Target, a DUF177 domain-containing protein from Verrucomicrobiota: MKLNELKTILRSHPSAYPRFILPDGDQVAAHFHITEVGHVTKRFIDCGGTLHDKADTCLLGTYVADDVEHRLDAGTFAKILDLGAQVLPHDDLDVEVEYDCCVVAQYPVTTARVAGEQIELQLGEKHTDCLAKEKCGIDGEGCGSGETAETAAAPSCC

Starting nanobody: QVQLQESGGGLVQSGGSLRLSCAASRNIVSRALMGWYRQAPGNQRELVASIGAGDKTNYVDSVKGRFTISRDIAENTVYLQMNSLNPEDTAVYYCKGQWLSGGYLNEYWGKGTQVTVSS

Here is the predicted structure of the unmutated complex.
Amino acid sequence: MKLNELKTILRSHPSAYPRFILPDGDQVAAHFHITEVGHVTKRFIDCGGTLHDKADTCLLGTYVADDVEHRLDAGTFAKILDLGAQVLPHDDLDVEVEYDCCVVAQYPVTTARVAGEQIELQLGEKHTDCLAKEKCGIDGEGCGSGETAETAAAPSCC
Amino acid sequence: QVQLQESGGGLVQSGGSLRLSCAASRNIVSRALMGWYRQAPGNQRELVASIGAGDKTNYVDSVKGRFTISRDIAENTVYLQMNSLNPEDTAVYYCKGQWLSGGYLNEYWGKGTQVTVSS
Repeated sequence: MKLNELKTILRSHPSAYPRFILPDGDQVAAHFHITEVGHVTKRFIDCGGTLHDKADTCLLGTYVADDVEHRLDAGTFAKILDLGAQVLPHDDLDVEVEYDCCVVAQYPVTTARVAGEQIELQLGEKHTDCLAKEKCGIDGEGCGSGETAETAAAPSCC
Repeated sequence: QVQLQESGGGLVQSGGSLRLSCAASRNIVSRALMGWYRQAPGNQRELVASIGAGDKTNYVDSVKGRFTISRDIAENTVYLQMNSLNPEDTAVYYCKGQWLSGGYLNEYWGKGTQVTVSS
């Protein structure tokens, strides 16, 4: 989900309450805070030796404290996201949420659904993969037909 | 509490220029996302320009190349230089400051200053 899409949904329902739904169906506590709006870039060499230039994301830091009565409405959430103008190059960035359950993990925001007084923000899973799947065998011949394969299901968090 | 006070509005002929100022009562201009908004009669308030950390600026397309936002951290003041004004720029202009503290949004608005562009 792109940041501009998220902002649009939030501004369209300013009195609704966003809720993050974890991949296992559990929810982040209703009294969560958004504490960071960050720009994350990744530049790397893959296992086939290819340079991958930027993968840019908007990363939202979350925090759950003792203020159990706190509720973040969609209008306020959109205003917090607007603070990202200071660090983000544009709003056409994928949104991820950083959350500390068992370990600190980063979850893509996949979909949003308006459900009565709530906006359900579905979090997805990230999987490791090999980006150079066409890599040849020992002799350097073409390993493949160029097919990609799913290797494993993502592990559960918490 | 933070107070924001706009000044520099007024009546100007089409093609003219104005410089708006927004003075903050506390030292917040260096840490806040500062913005100029405008509201014409019968319309919603809209962002015009913003300035934040590292003097990073953003502009709405309709003012790019004509308006310049800037700040003076030492004077705790934000400016909007408005050039090549046209009647469609006629509005009340508001200063806004916003920042996070302890996970909570702080947001303050000025009272506004009228800008009127005559044909």

The site combined a helical stretch of the target, from T76 to V87, with strand residues H33 and T35 and nearby loops. The nanobody's CDR3 reached the strand, a loop and the helix around K79 and L83, while CDR1 and CDR2 gathered near target Q86. Numbering is sequential along each chain, not by an antibody scheme.

All structures and binding outcomes here were computed, and none was measured. Each variant was made from the baseline, the best design up to that point.

## Variant 1: CDR2 and CDR3

The A53→H, L105→Y variant was predicted to perform better than the starting design and became the baseline. H53 kept the backbone hydrogen bond to target Q86 but not alanine's packing, and Y105 covered target T76, K79 and I80 as leucine had. Binder Q98 lost its hydrogen bond to target K79, and E107 its packing there. These contacts did not explain the gain.

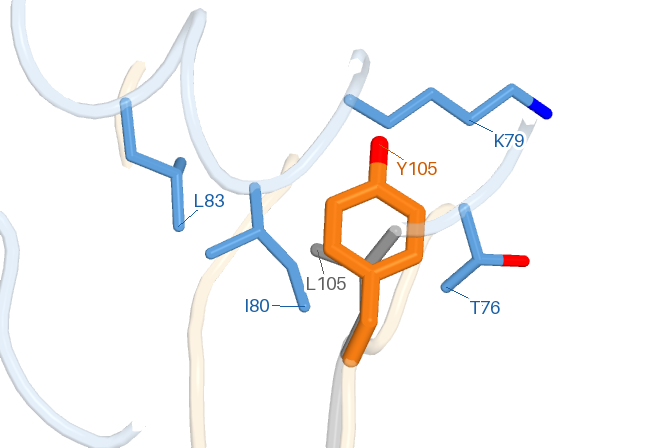
L105→Y beside target T76, K79, I80 and L83, with the old side chain gray, the new one orange and the target's residues blue. Dashes in these pictures mark polar contacts in a single prediction; a bond that most other predictions lack is treated as absent in the text.

## Variant 2: position 105

With Y105→L, predicted affinity held about steady, and the baseline stayed. Leucine touched the same helix residues, and the Q98 and E107 contacts with target K79 returned. Since this design differed from the start only by H53, histidine probably accounted for the earlier gain.

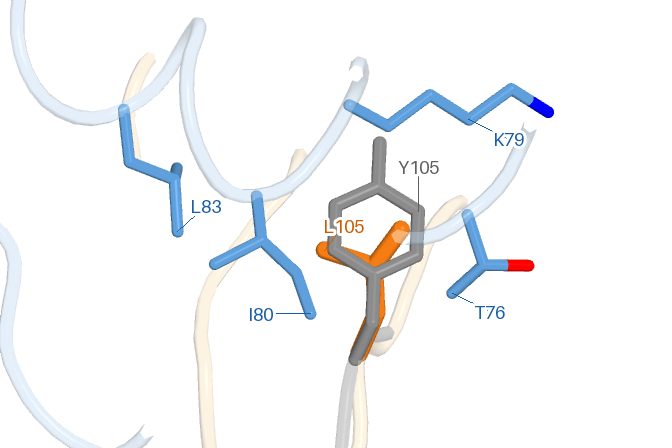
Y105→L beside target T76, K79, I80 and L83.

## Variant 3: positions 32 and 100

The A32→S, L100→P variant was modelled to associate far less readily than the baseline. No reliable bound structure emerged. A32 had only grazed target Q86, whereas L100 had rested on target T35, I80 and L83. Proline may have distorted CDR3, but the replacements were not separated.

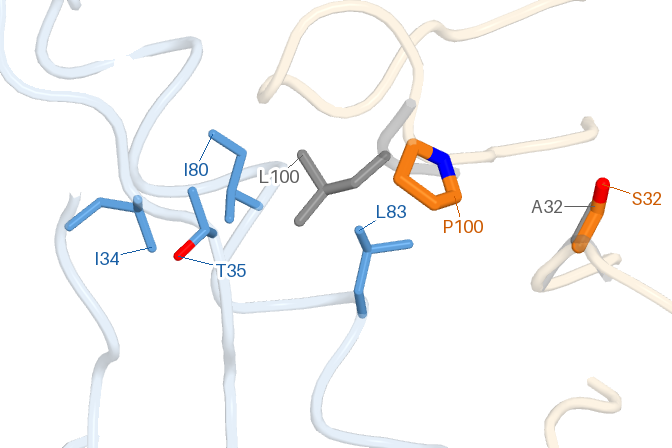
L100→P and A32→S, laid onto the earlier design's pose, with target I34, T35, I80 and L83.

## Variant 4: two CDR3 side chains

Against the target, the Q98→V, Y104→G variant was predicted to perform far worse, and its placement was uncertain. Q98 had touched target L83, while Y104 had packed against target H33 and H70 and hydrogen-bonded to D67. Glycine could offer neither ring nor hydroxyl, though valine may also have cost something.

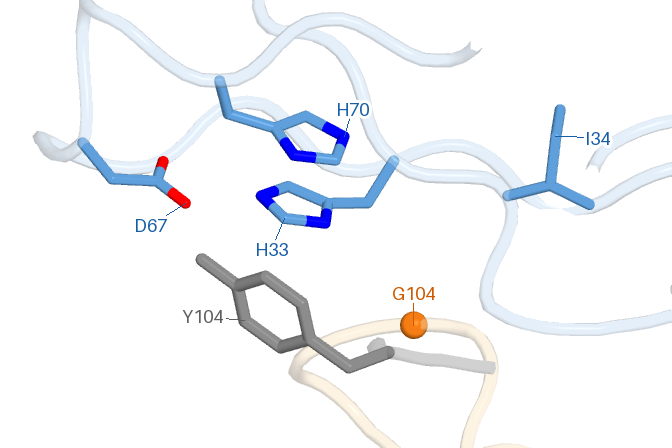
Y104→G near target H33, I34, D67 and H70.

## Variant 5: leucines facing the helix

With Q98→L and Y105→L, predicted affinity rose, and both were carried forward. L98 added target K79 to glutamine's contact with L83, L105 kept tyrosine's partners, and binder E107 again packed against K79. Because Y105→L alone had been neutral, the gain pointed to L98, whose nonpolar side chain plausibly suited the lysine's hydrocarbon stem.

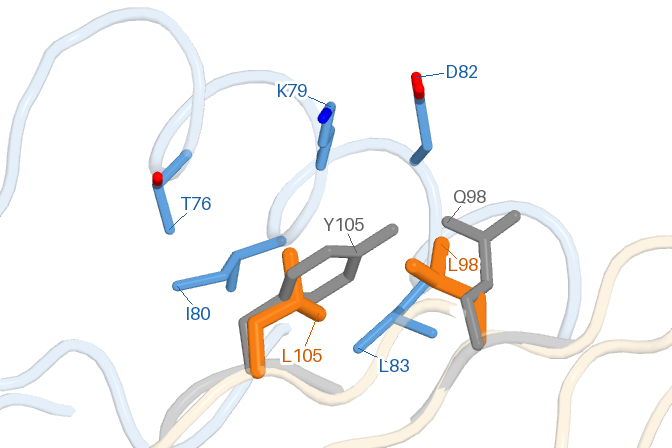
Y105→L and Q98→L with target T76, K79, I80, D82 and L83.

## Variant 6: positions 100 and 105

The L100→K, L105→I variant was computed to associate far less readily, with no dependable pose. The two leucines had covered target T35 and the helix from T76 to L83. A charge in that largely nonpolar patch seemed the likelier problem, although isoleucine's different branching could have contributed.

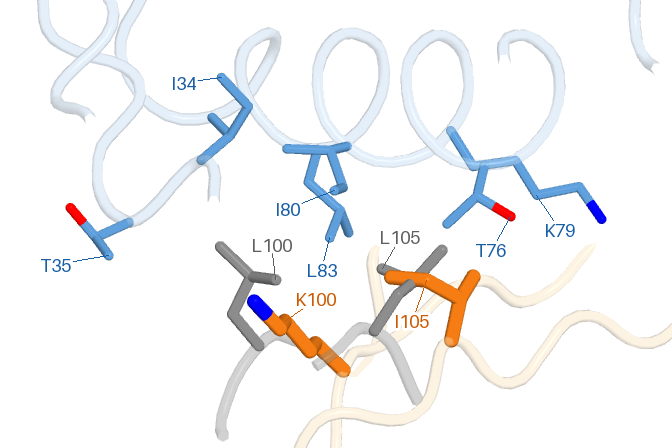
L105→I and L100→K with target I34, T35, T76, K79, I80 and L83.

## Variant 7: an aromatic at 100

The L100→Y variant was predicted to perform far worse than the baseline. Tyrosine kept target I80 and L83 but lost T35. Binder G103 and Y104 also let go of target H33, and Y104's hydrogen bond to D67 broke. The larger ring apparently displaced the neighboring stretch of CDR3.

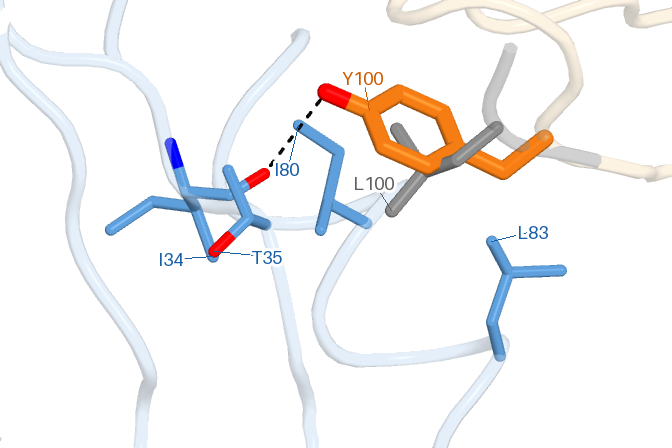
L100→Y among target I34, T35, I80 and L83.

## Variant 8: around CDR2

With G52→A and N58→D, predicted affinity fell sharply. A52 packed against target Q86, which glycine had scarcely reached, but D58 lost asparagine's hydrogen bond to the backbone of target A85. Aspartate lacks the amide donor for such a bond, and the added methyl may also have strained CDR2.

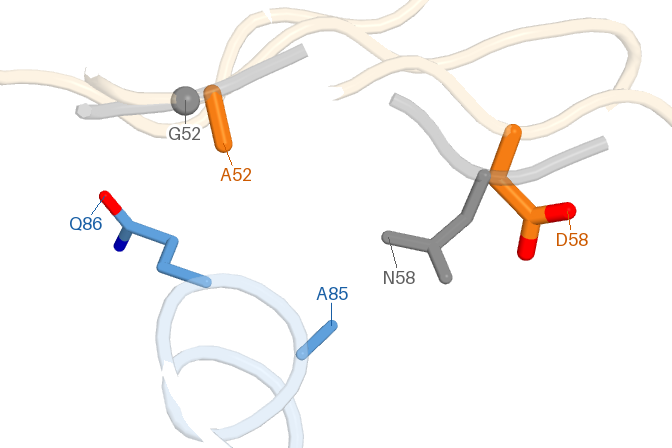
G52→A and N58→D beside target A85 and Q86.

## Variant 9: positions 32 and 103

The A32→Y, G103→T variant was modelled to associate far less readily and could not be placed with confidence. A32 had brushed target Q86, and G103's backbone had hydrogen-bonded to target H33. Either tyrosine's bulk or threonine's branching near the backbone could have been responsible.

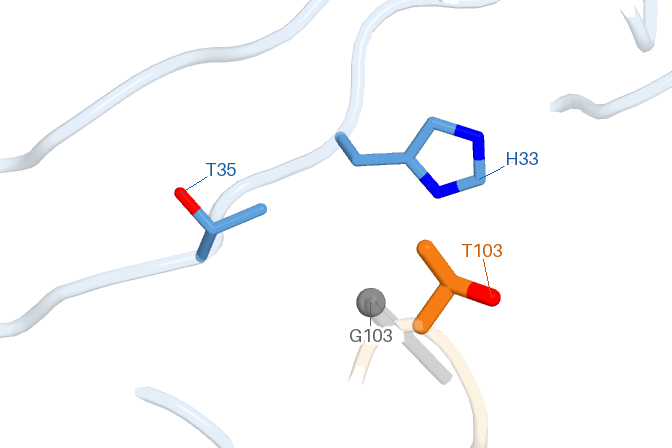
G103→T near target H33 and T35.

## Variant 10: position 103 alone

Against the target, the G103→L variant was predicted to perform better, and it became the baseline. Leucine preserved the backbone hydrogen bond to target H33 and added packing against H33 and Y63. It seemed to cover aromatic surface that glycine had left unused.

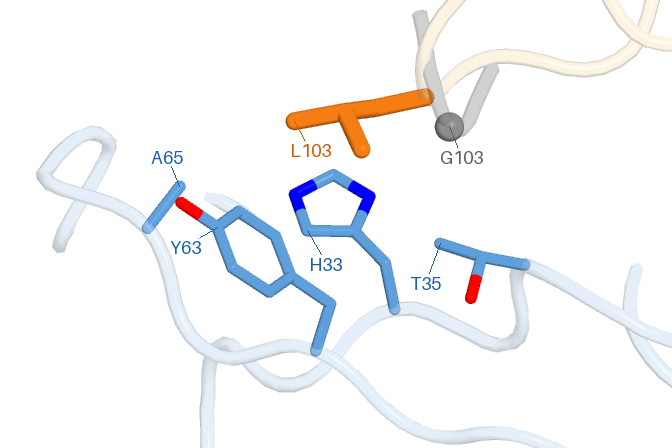
G103→L with target H33, T35, Y63 and A65.

## Variant 11: polar side chains in CDR3

With L103→S and L105→Q, predicted affinity dropped steeply, and no convincing complex formed. L103 had lain against target H33 and Y63, and L105 against T76, K79 and I80. Polar replacements probably served these patches poorly, though their separate costs were unknown.

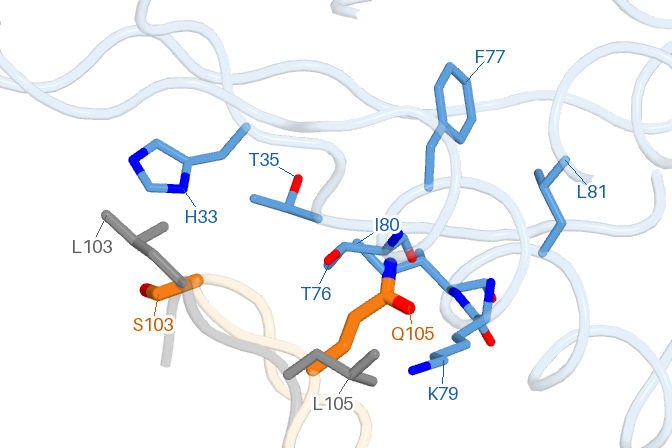
L105→Q and L103→S, laid onto the earlier design's pose, with target H33, T35, T76, F77, K79, I80 and L81.

## Variant 12: positions 56 and 105

The K56→F, L105→M variant was computed to associate far less readily. F56 packed on target A85 and Q86 but lost lysine's hydrogen bonds to the backbone of A85 and L88. M105 kept leucine's contacts and added target L83. The missing bonds near the helix end offered the likelier explanation.

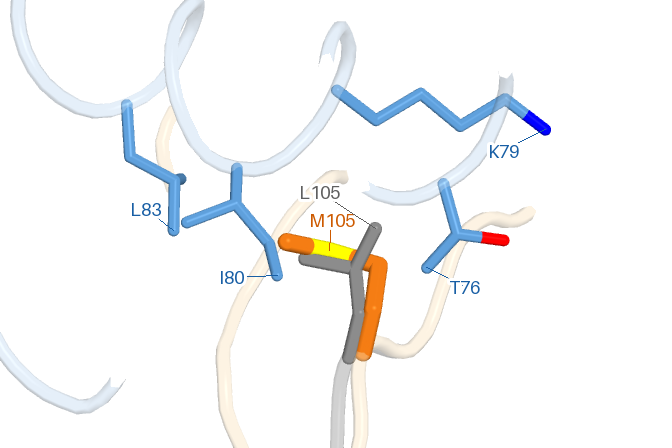
L105→M beside target T76, K79, I80 and L83.

## Variant 13: positions 32 and 107

The A32→H, E107→D variant was predicted to perform far worse, without a trustworthy pose. E107 had packed against target K79 and formed a salt bridge with it. Aspartate kept the charge but may have been too short. Alternatively, histidine may have crowded alanine's place near target Q86.

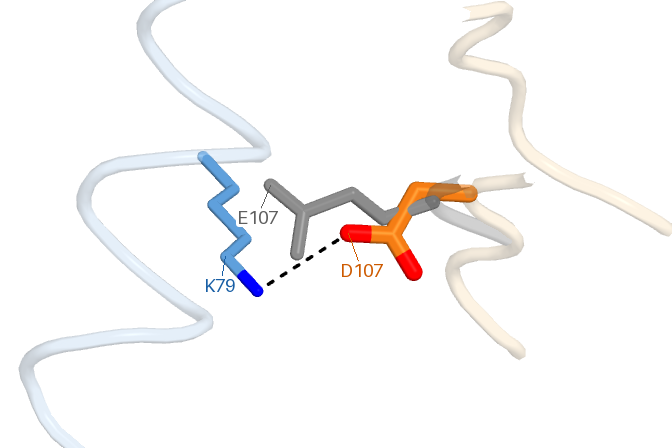
E107→D beside target K79.

## Variant 14: CDR1 and CDR2

With L33→V and H53→R, predicted affinity fell a long way. V33 still touched target L83 and Q86, and R53 kept the backbone hydrogen bond to Q86. Binder L98 lost its packing on target K79, but the contacts otherwise left so large a decline unexplained.

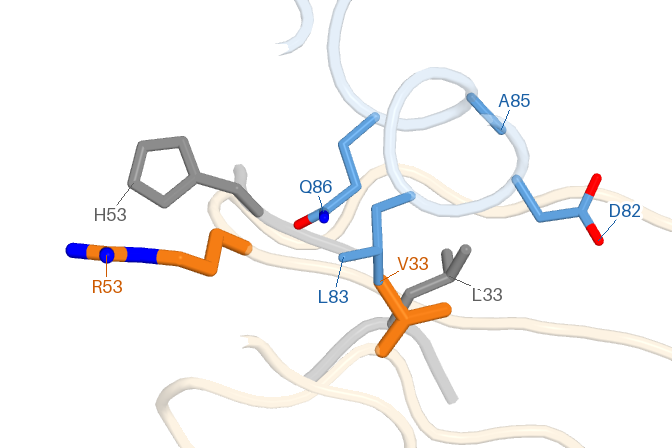
L33→V and H53→R with target D82, L83, A85 and Q86.

## Variant 15: position 100 with L103 present

On this baseline, the L100→Y variant was modelled to associate far less readily. Leucine had sat against target T35 and L83, while tyrosine gave no reliable placement. As in variant 7, the space between strand and helix appeared ill-suited to the ring.

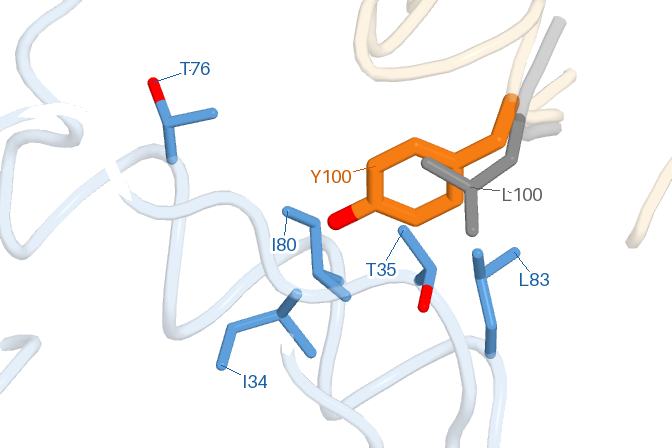
L100→Y, laid onto the earlier design's pose, with target I34, T35, T76, I80 and L83.

## Variant 16: a shorter side chain at 98

Against the target, the L98→V variant was predicted to perform far worse. Valine retained target L83 but no longer reached K79. Nonpolar character alone seemed insufficient without leucine's length and shape.

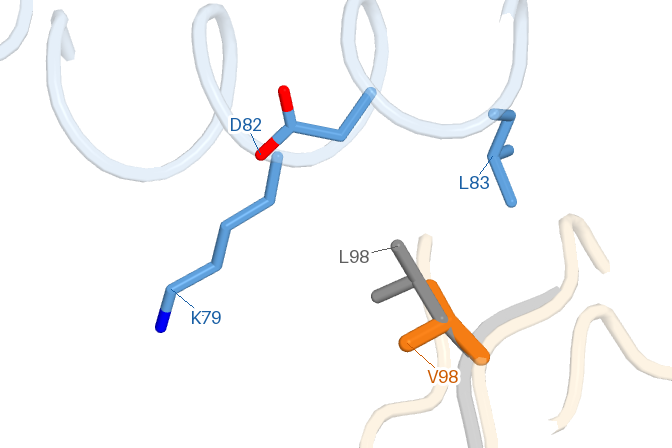
L98→V beside target K79, D82 and L83.

## Variant 17: positions 58 and 103

With N58→D and L103→G, predicted affinity fell. G103 kept the backbone hydrogen bond to target H33 but gave up the packing on H33 and Y63, consistent with reversing the gain of variant 10. D58 had no stable contact, where asparagine had by then only skimmed target A85.

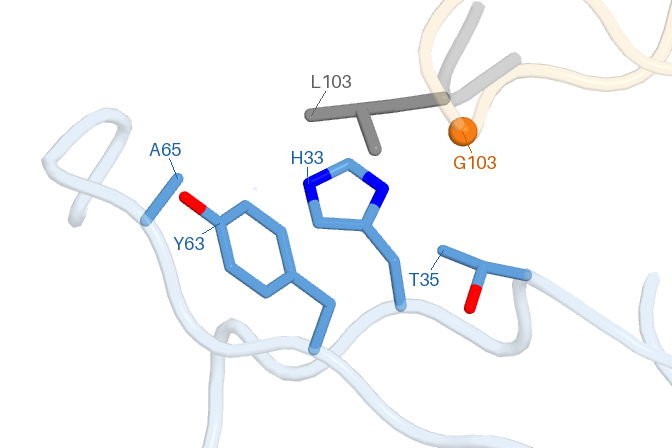
L103→G with target H33, T35, Y63 and A65.

## The resulting design and its site

The best design was variant 10, carrying A53→H, Q98→L and G103→L. It had a confidently modelled interface and was predicted to bind far better than the start.

Final sequence: QVQLQESGGGLVQSGGSLRLSCAASRNIVSRALMGWYRQAPGNQRELVASIGHGDKTNYVDSVKGRFTISRDIAENTVYLQMNSLNPEDTAVYYCKGLWLSGLYLNEYWGKGTQVTVSS

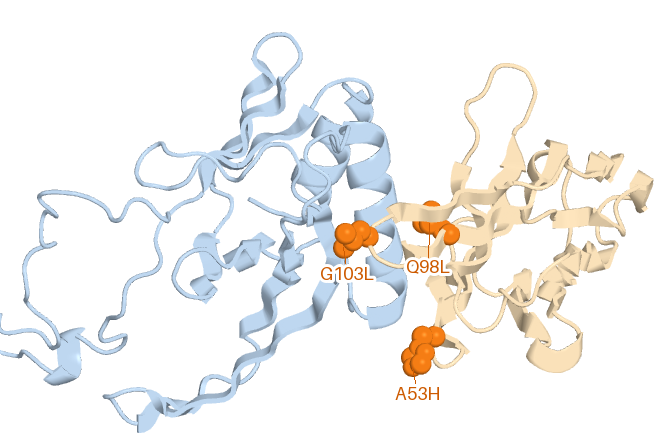
The final complex, with the target pale blue, the binder pale orange and side chains that differ from the start as orange spheres.

The predictions favored a leucine-rich CDR3: binder L98 against target K79 and L83, L100 against T35 and L83, and L103 against H33 and Y63. Position 105, facing target T76, K79 and I80, accepted leucine or tyrosine.

Polar contacts framed this core. Binder Y104 hydrogen-bonded to target D67, E107 paired with K79, and K56 bonded to the backbone of A85 and L88. Binder L33 packed on target L83 and Q86, though these four binder residues were only ever replaced alongside others. Histidine was favored over alanine at 53, beside target Q86, for reasons the contacts did not reveal.

The clearest replacements to avoid were tyrosine at 100 and valine at 98. Paired replacements also argued, less directly, against putting charge or polarity into the leucine patch, removing the polar anchors or altering binder A32.